Q: What is the target? Here are the starting sequences.

Target: MEARIRDMVLEDLPWVVATAHRTLSERYRPSLFTDILARWPRGCLIAEASGRRVGFLMGALYGSEARVLMVAVVEEFRRRGIGTALMEEFERRAKESGAQRITLEVRTSNDGAIRLYRRLGYRVVGTLISYYADGSDAFLMEKVLEH

Binder: MSERKKAILFIIRLFEEYDVGDSSKEEVREKFLKRIREEFGGNPEKFKIYVEVMEIVLREYFGFNDENQ

Structure prediction before any mutation:
């Protein structure tokens, strides 16, 4: 019962916005989601399992740098490799689009996500003090892509 | 762009415009329906599409699971 990763389309956005609101610590304006999808559709992904949407990833491309802006997996489906599948597909998409590195921010207290990103080859390259609205710090993590 | 896609974008904009923080589904529905009637009430075909999309979006936003038996 493995997750299938597919392109995000406009019709997914109501679900994506609702899921982000439920699962992410930061609250994002709904128009941000439409802007991200419009700017680089190839970097926006849906994970499906058991006949339903179970996760998403939205990213951006700035020249040779791709950024993971948001990634979420619904709670019932966490720790089943879905986050890994989303990240691996994003890396393929970023490479196809000419990116040479991927960056992301993660709460310094989010040990699980940090462990996942390290397994995927990301390294901490900076700390962003009081980065989040609640005053929490973030690690800036980076993976250099080959070829 | 299809009218259904336009309706999705319109409803997403309304969430932002009305700042739908702690509002109930019913309160949000009333506000959105009023706005749809103002914009599309003179066009029965469009009105139906926008209301239908609104109901789908509200269901996904407030969650089926929160109201299951």
């Amino acid at each position: 019962m493995e997750a299938r990763i597919r392109d995000m389309v406009l019709e997914d956005l109501p679900w994506v916005v609702a899921t982000a609101h439920r699962t992410l610590s930061e609250r994002y304006r709904p128009s941000l989601f439409t802007d991200i999808l419009a700017r680089w559709p190839r970097g926006c992904l849906i994970a499906e399992a058991s006949g339903r949407r179970v996760g998403f990833l939205m990213g951006a491309l700035y020249g040779s740098e791709a950024r993971v802006l948001m990634v979420a997996v619904v709670e019932e489906f966490r720790r089943r490799g879905i986050g890994t599948a989303l990240m691996e597909e994003f890396e393929r998409r970023a490479k196809e689009s000419g990116a040479q590195r991927i960056t992301l921010e993660v709460r310094t207290s989010n040990d699980g996500a940090i462990r996942l990103y390290r397994r995927l080859g990301y390294r901490v390259v900076g700390t962003l003090i009081s980065y989040y609205a609640d005053g929490s710090d973030a690690f800036l993590m980076e993976k250099v892509l080959e070829h | 762009m299809s009218e259904r896609k336009k309706a999705i974008l319109f409803i997403i904009r309304l969430f932002e415009e009305y700042d739908v923080g702690d509002s109930s589904k019913e309160e949000v529905r009333e506000k959105f329906l009023k706005r749809i009637r103002e914009e599309f009430g003179g066009n029965p075909e469009k009105f139906k599409i926008y209301v239908e999309v609104m109901e789908i979006v509200l269901r996904e936003y407030f969650g089926f699971n929160d109201e299951n038996q």

A: It is a ribosomal-protein-alanine N-acetyltransferase from Candidatus Thermoplasmatota, or possibly one domain of it, paired with a 69-residue minibinder. All structures and binding effects here are computational predictions, with no experimental measurements behind them.

Q: Where is the site?

A: Mostly on target helices, spanning Leu10 to Arg22 and Pro30 to Thr34, plus Arg29 in a loop and Arg53 in a strand. The binder faces it with its first and third helices.

Q: Does swapping binder Glu60 to Tyr improve recognition of the target?

A: No, predicted recognition worsens sharply. Glu60, in the third helix, forms a salt bridge with target Arg53 and hydrogen bonds with target Trp15 and Arg22. The mutant has no reliable placement, so losing the charge is only a plausible cause.

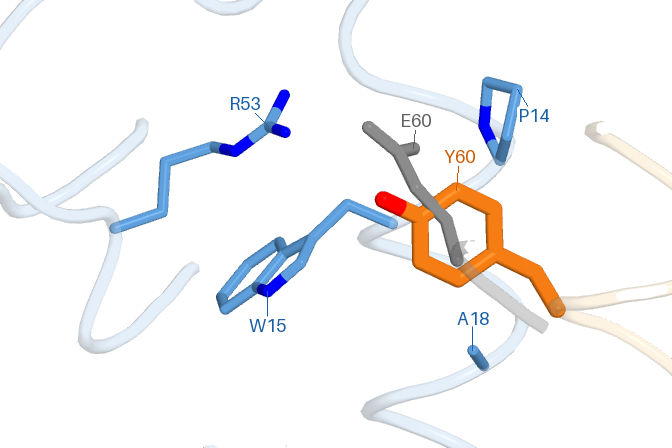
Glu60 to Tyr near target Trp15 and Arg53, with the old side chain gray, the new one orange and target residues blue. The close-ups each come from a single predicted structure, whose polar contacts are dashed; the text goes by what most predictions agree on, which may be fewer bonds.

Q: Would you expect Lys5 to Gln with Tyr61 to Phe to help the binder engage?

A: Yes, it should help. In the first helix, Gln5 keeps target Leu10 but leaves Glu11. Phe61 loses a backbone hydrogen bond to target Arg22 but rests on Val17 as well as Ala18, nonpolar neighbors that may suit a ring without a hydroxyl. Neither swap can take sole credit, and both enter the parent sequence.

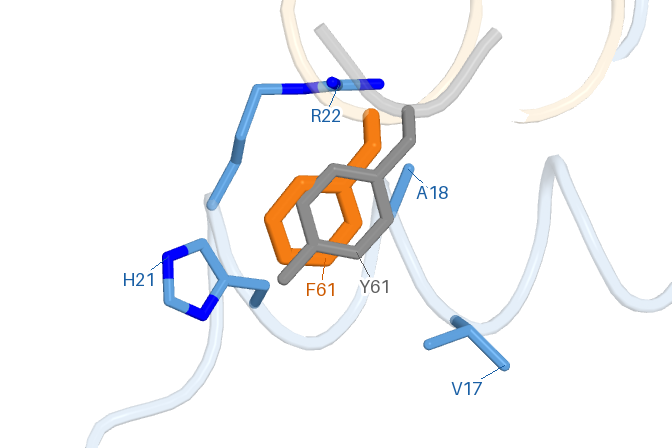
Tyr61 to Phe beside target Val17, Ala18, His21 and Arg22.

Q: How does Phe61 to Leu look for binding?

A: Poor; modelled binding deteriorates. Leucine still touches target Val17 and Ala18, while binder Glu16 slips off target Pro30. The contacts explain little, though a broad ring may fill this spot better.

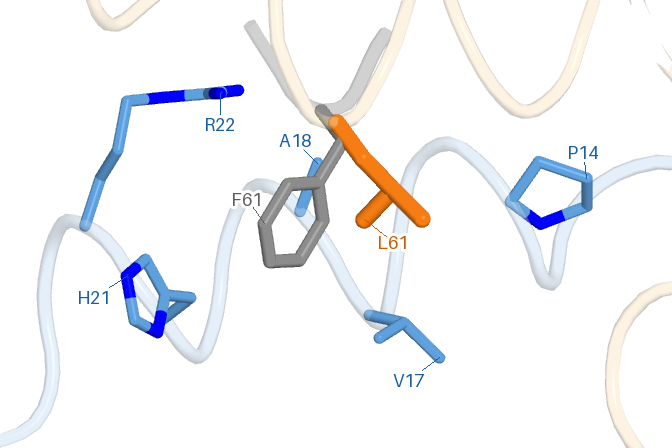
Phe61 to Leu near target Val17 and Ala18.

Q: If Glu16 to His is introduced, what happens to binding?

A: Predicted binding drops steeply. Glu16, in the first helix, forms a salt bridge with target Arg29 and hydrogen bonds with the side chain and backbone of Ser31. Histidine lacks the negative charge, which may be why no dependable pose emerges.

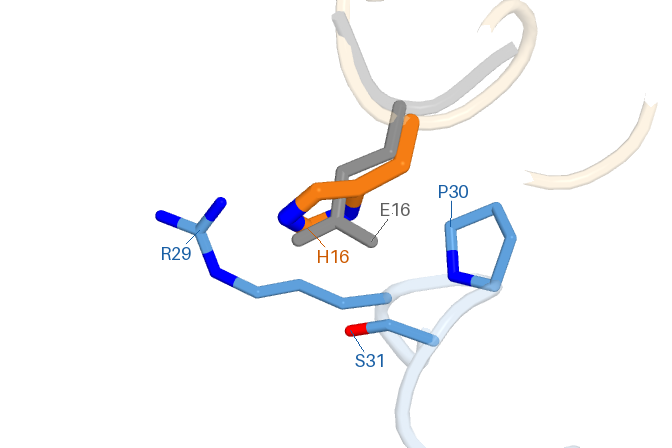
Glu16 to His, laid onto the earlier pose, with target Arg29, Pro30 and Ser31.

Q: Does Ile8 to Asn with Ile12 to Ala improve recognition?

A: No, computed recognition is far worse. In the parent sequence, Ile8 lies against target Glu11 and Pro14, and Ile12 against Leu13, Pro30 and Thr34. The mutant cannot be placed with confidence. Both swaps remove nonpolar bulk from the first helix, so either could be responsible.

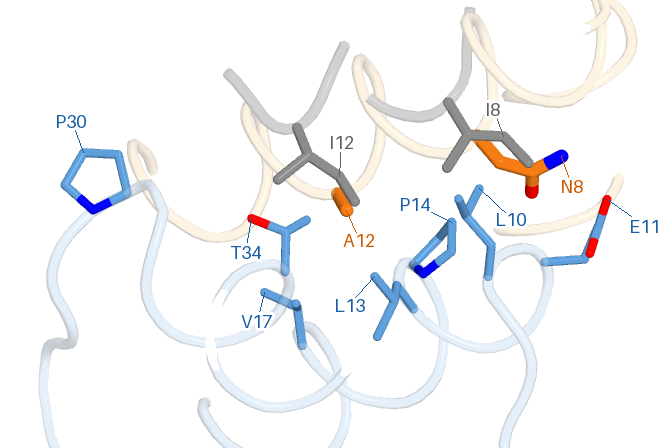
Ile8 to Asn and Ile12 to Ala near target Leu13, Pro14, Pro30 and Thr34.

Q: Would you expect Ile12 to Thr alone to help?

A: No, it should greatly hinder engagement. Threonine retains target Pro30 but loses Leu13 and Thr34. Although branched like isoleucine, it is smaller and more polar, and apparently cannot span this patch.

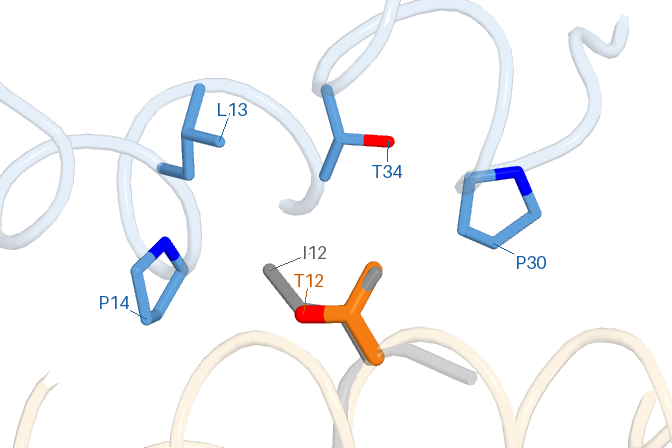
Ile12 to Thr among target Leu13, Pro14, Pro30 and Thr34.

Q: How does Leu9 to Val look?

A: Promising: predicted binding improves. Leu9, in the first helix, touches target Leu10 and Thr34. Valine keeps only Thr34, and binder Met1 now meets Leu10, perhaps because the shorter side chain leaves room. Val9 joins the parent sequence.

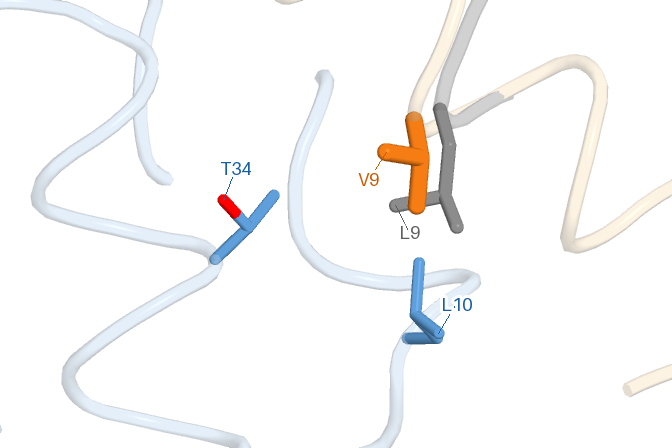
Leu9 to Val beside target Leu10 and Thr34.

Q: What happens if Glu60 to Tyr goes into this parent sequence?

A: Modelled binding decreases. This time there is a pose to inspect: tyrosine preserves the contacts with target Pro14, Trp15 and Arg22, but the Arg53 salt bridge becomes a hydrogen bond. Binder Met1 also leaves target Leu10. A neutral hydroxyl seems a poor substitute for the carboxylate.

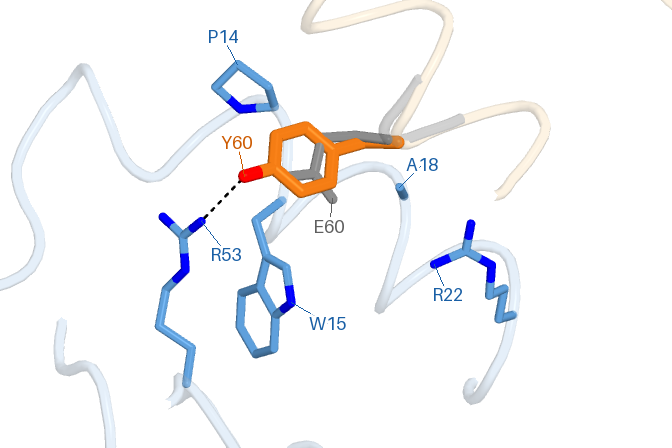
Glu60 to Tyr with target Pro14, Trp15, Arg22 and Arg53.

Q: Does Glu16 to Asp improve recognition?

A: Yes, predicted recognition improves. Aspartate keeps the salt bridge to target Arg29 and the hydrogen bonds to Ser31, and now nestles against Ser31 instead of Pro30. A shorter acid may hold the same bonds with less flexibility to give up. Asp16 is carried forward.

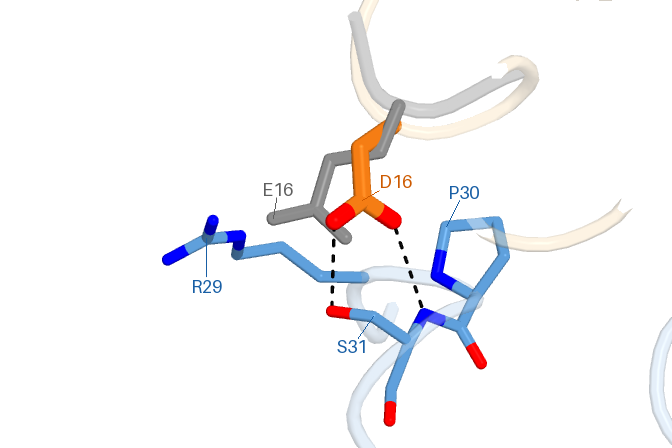
Glu16 to Asp beside target Arg29, Pro30 and Ser31.

Q: Would you expect Val9 to Ala with Phe15 to Pro to help?

A: No, it should hinder engagement. Val9 only grazes target Leu10 and Thr34, and alanine grazes just Thr34. Proline touches target Pro30 as Phe15 does, but may distort the first helix. Despite some new contacts, binder Asp16 loses its salt bridge, Ile12 leaves target Thr34, and Met1 leaves target Leu10. The two swaps cannot be separated.

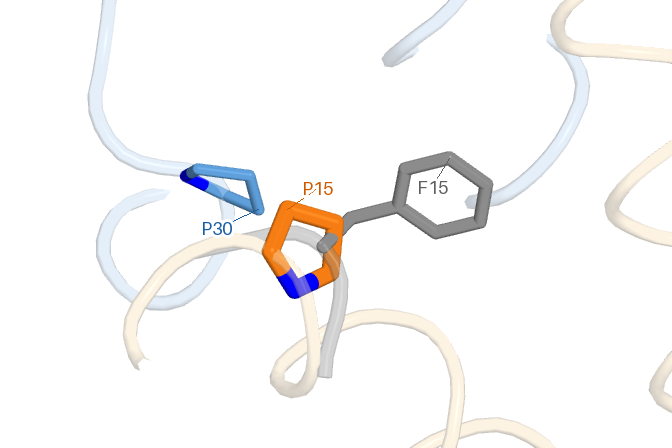
Phe15 to Pro beside target Pro30.

Q: How does Met1 to Glu with Phe61 to Tyr look?

A: Very poor; computed binding deteriorates sharply. At the binder's tip, glutamate gives up methionine's contact with target Leu10. Phe61, here against target Pro14 and Val17, becomes a tyrosine that hydrogen bonds with His21 instead. Both swaps add polarity and shed nonpolar contacts, which the new bond apparently cannot offset.

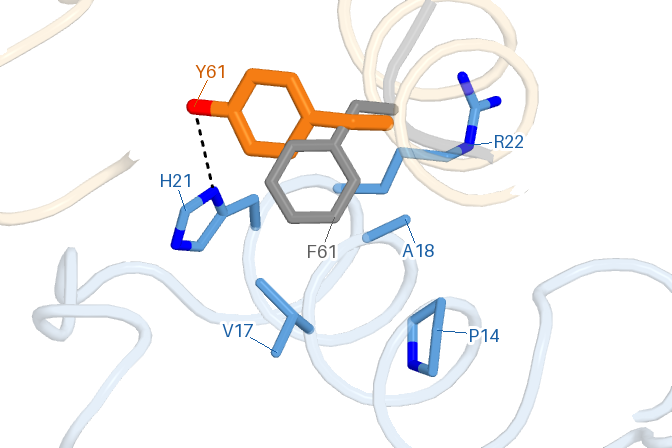
Phe61 to Tyr near target Pro14, Val17 and His21.

Q: Suppose Ile8 to Lys and Glu60 to Asp go in together. What happens to binding?

A: Predicted binding falls steeply, and no trustworthy pose remains. Lysine puts a charge where Ile8 covers target Pro14, and aspartate may be too short to reach target Arg53. Either could account for the loss.

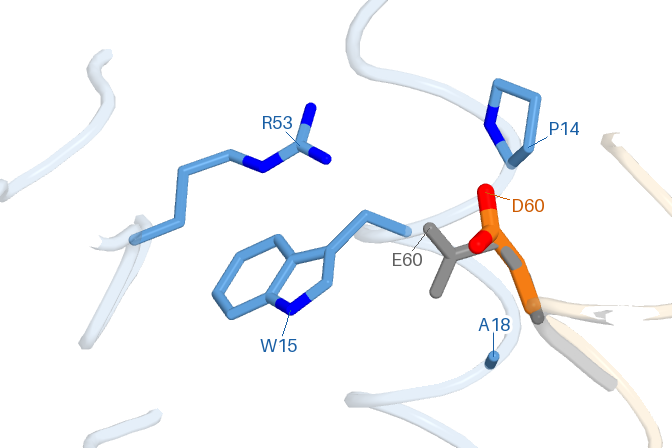
Glu60 to Asp, laid onto the earlier pose, near target Trp15 and Arg53.

Q: Does Phe15 to Met with Val28 to Ala improve recognition?

A: Yes, modelled recognition improves. Met15 keeps the contact with target Pro30, while position 28, in the second helix, has no lasting target contact either way. Binder Ile56 gains target Pro14, and Phe61 trades target Val17 for His21. The binder may settle differently, but the contacts don't show which swap helps. Both enter the parent sequence.

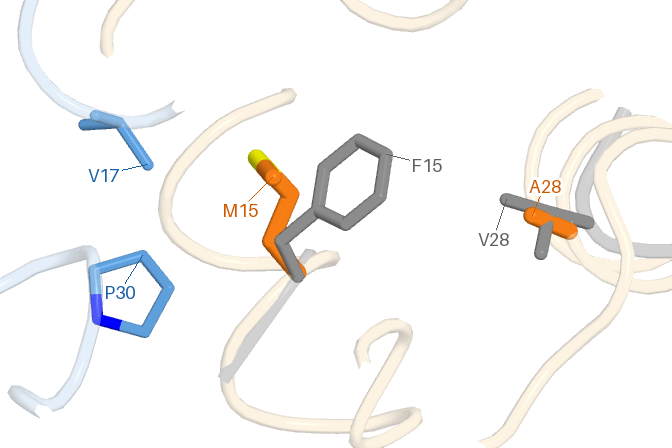
Phe15 to Met and Val28 to Ala, with target Val17 and Pro30.

Q: Would you expect Glu67 to Asp to help?

A: No, predicted engagement seems unaffected. This residue sits in the binder's tail, where neither acid makes steady contact with the target. The parent sequence keeps Glu67.

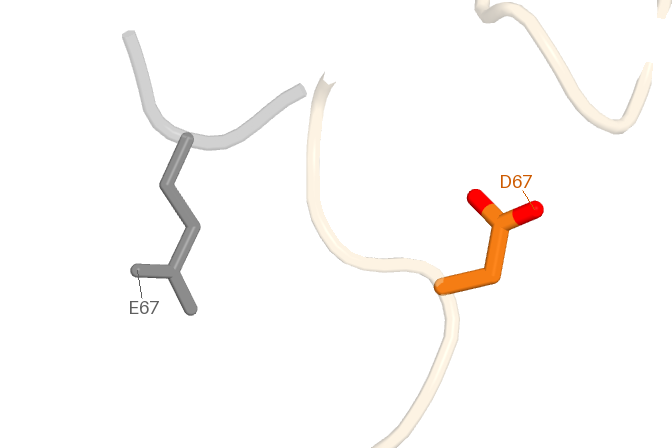
Glu67 to Asp, with the old binder laid onto the new pose and no target residue close enough to draw.

Q: How does Met15 to Ile with Gly21 to Ala look?

A: Very poor; computed binding deteriorates greatly. Isoleucine still touches target Pro30, and Ala21, in a binder loop, newly brushes target His21. Binder Ile56 leaves target Pro14, while Ile8 and Val9 gain target Leu10. These shifts hardly explain so large a loss; branching at 15 or a stiffer loop might.

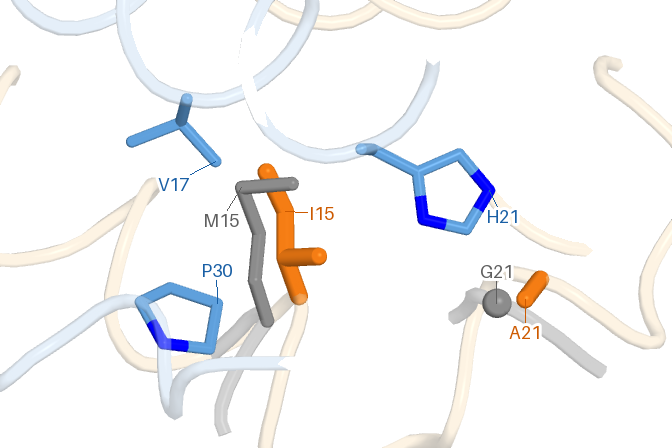
Met15 to Ile and Gly21 to Ala, with target Val17, His21 and Pro30.

Q: What happens to binding with Asp16 to Gln and Glu60 to Met?

A: Predicted binding decreases sharply. Glutamine still hydrogen bonds with target Ser31, and methionine still lies on Pro14 and Trp15. However, the salt bridges to target Arg29 and Arg53 both vanish, as do the bond to Arg22 and binder Ile56's contact with Pro14. The charges probably matter, though their separate shares are unknown.

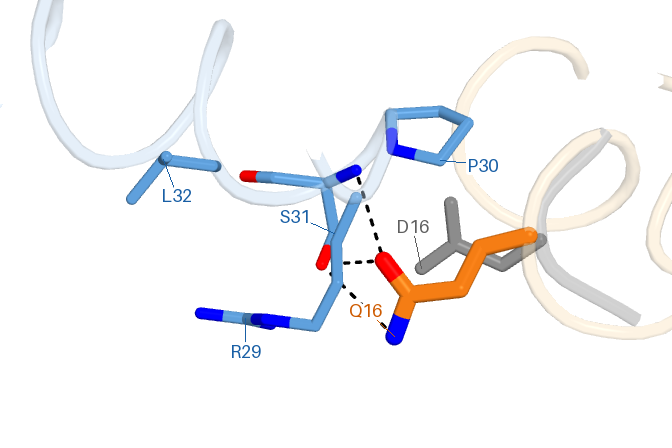
Asp16 to Gln near target Arg29, Pro30, Ser31 and Leu32.

Q: Does Asp16 to Arg with Ile56 to Leu improve recognition?

A: No, modelled recognition is far worse. Arg16 touches target Arg29 and Pro30 but loses the salt bridge and the Ser31 hydrogen bonds. Leu56, in the third helix, keeps target Pro14. Placing like charges together is the likelier cause, and a new salt bridge from binder Arg13 to target Asp35 does not compensate.

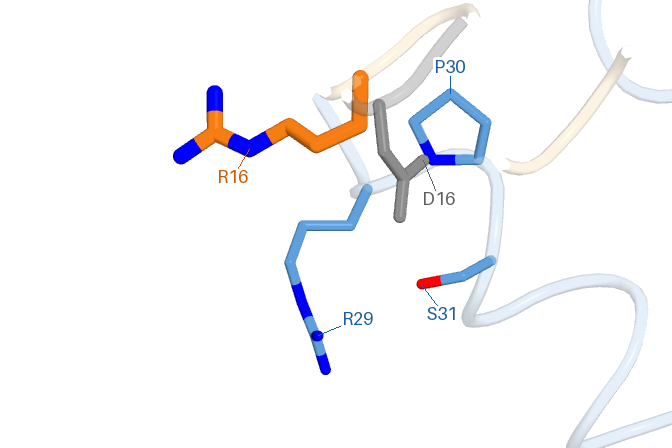
Asp16 to Arg beside target Arg29, Pro30 and Ser31.

Q: Which design comes out best?

A: The one combining Lys5 to Gln, Leu9 to Val, Phe15 to Met, Glu16 to Asp, Val28 to Ala and Tyr61 to Phe. Its predicted binding is far better than the starting design's, with a confidently modelled interface.

Final sequence: MSERQKAIVFIIRLMDEYDVGDSSKEEAREKFLKRIREEFGGNPEKFKIYVEVMEIVLREFFGFNDENQ

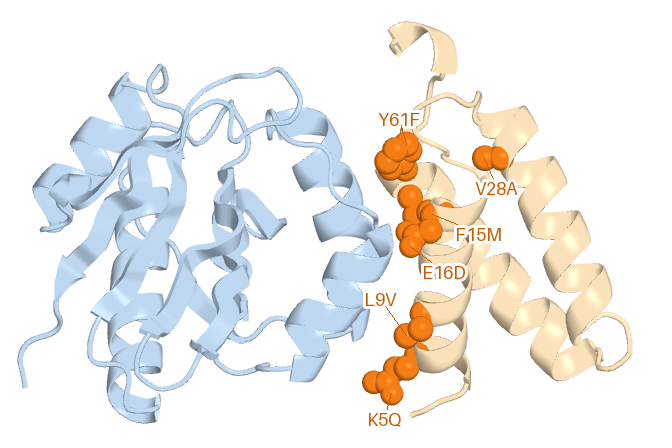
The whole final complex, with the target pale blue, the binder pale orange and side chains that differ from the start as orange spheres.

Q: What does this target want from a binder?

A: The predictions favor two acids around a nonpolar center. Binder position 16 does best as aspartate, pairing with target Arg29 and Ser31, and position 60 as glutamate, reaching target Arg53. Between them, Ile12 spans target Leu13, Pro30 and Thr34, while Ile8, Ile56 and Val57 cover target Pro14. Position 61 favors phenylalanine near target Ala18 and His21, and position 9 favors valine over leucine. Met1 and Gln5 by target Leu10, and Met15 on target Pro30, complete the surface, though none is tested alone.

The predictions argue against neutralizing or reversing either acid, shrinking Ile12, or replacing Phe61 with leucine. On the weaker evidence of paired swaps, they also disfavor polar residues at 1 and 8, proline or isoleucine at 15, and alanine at 21.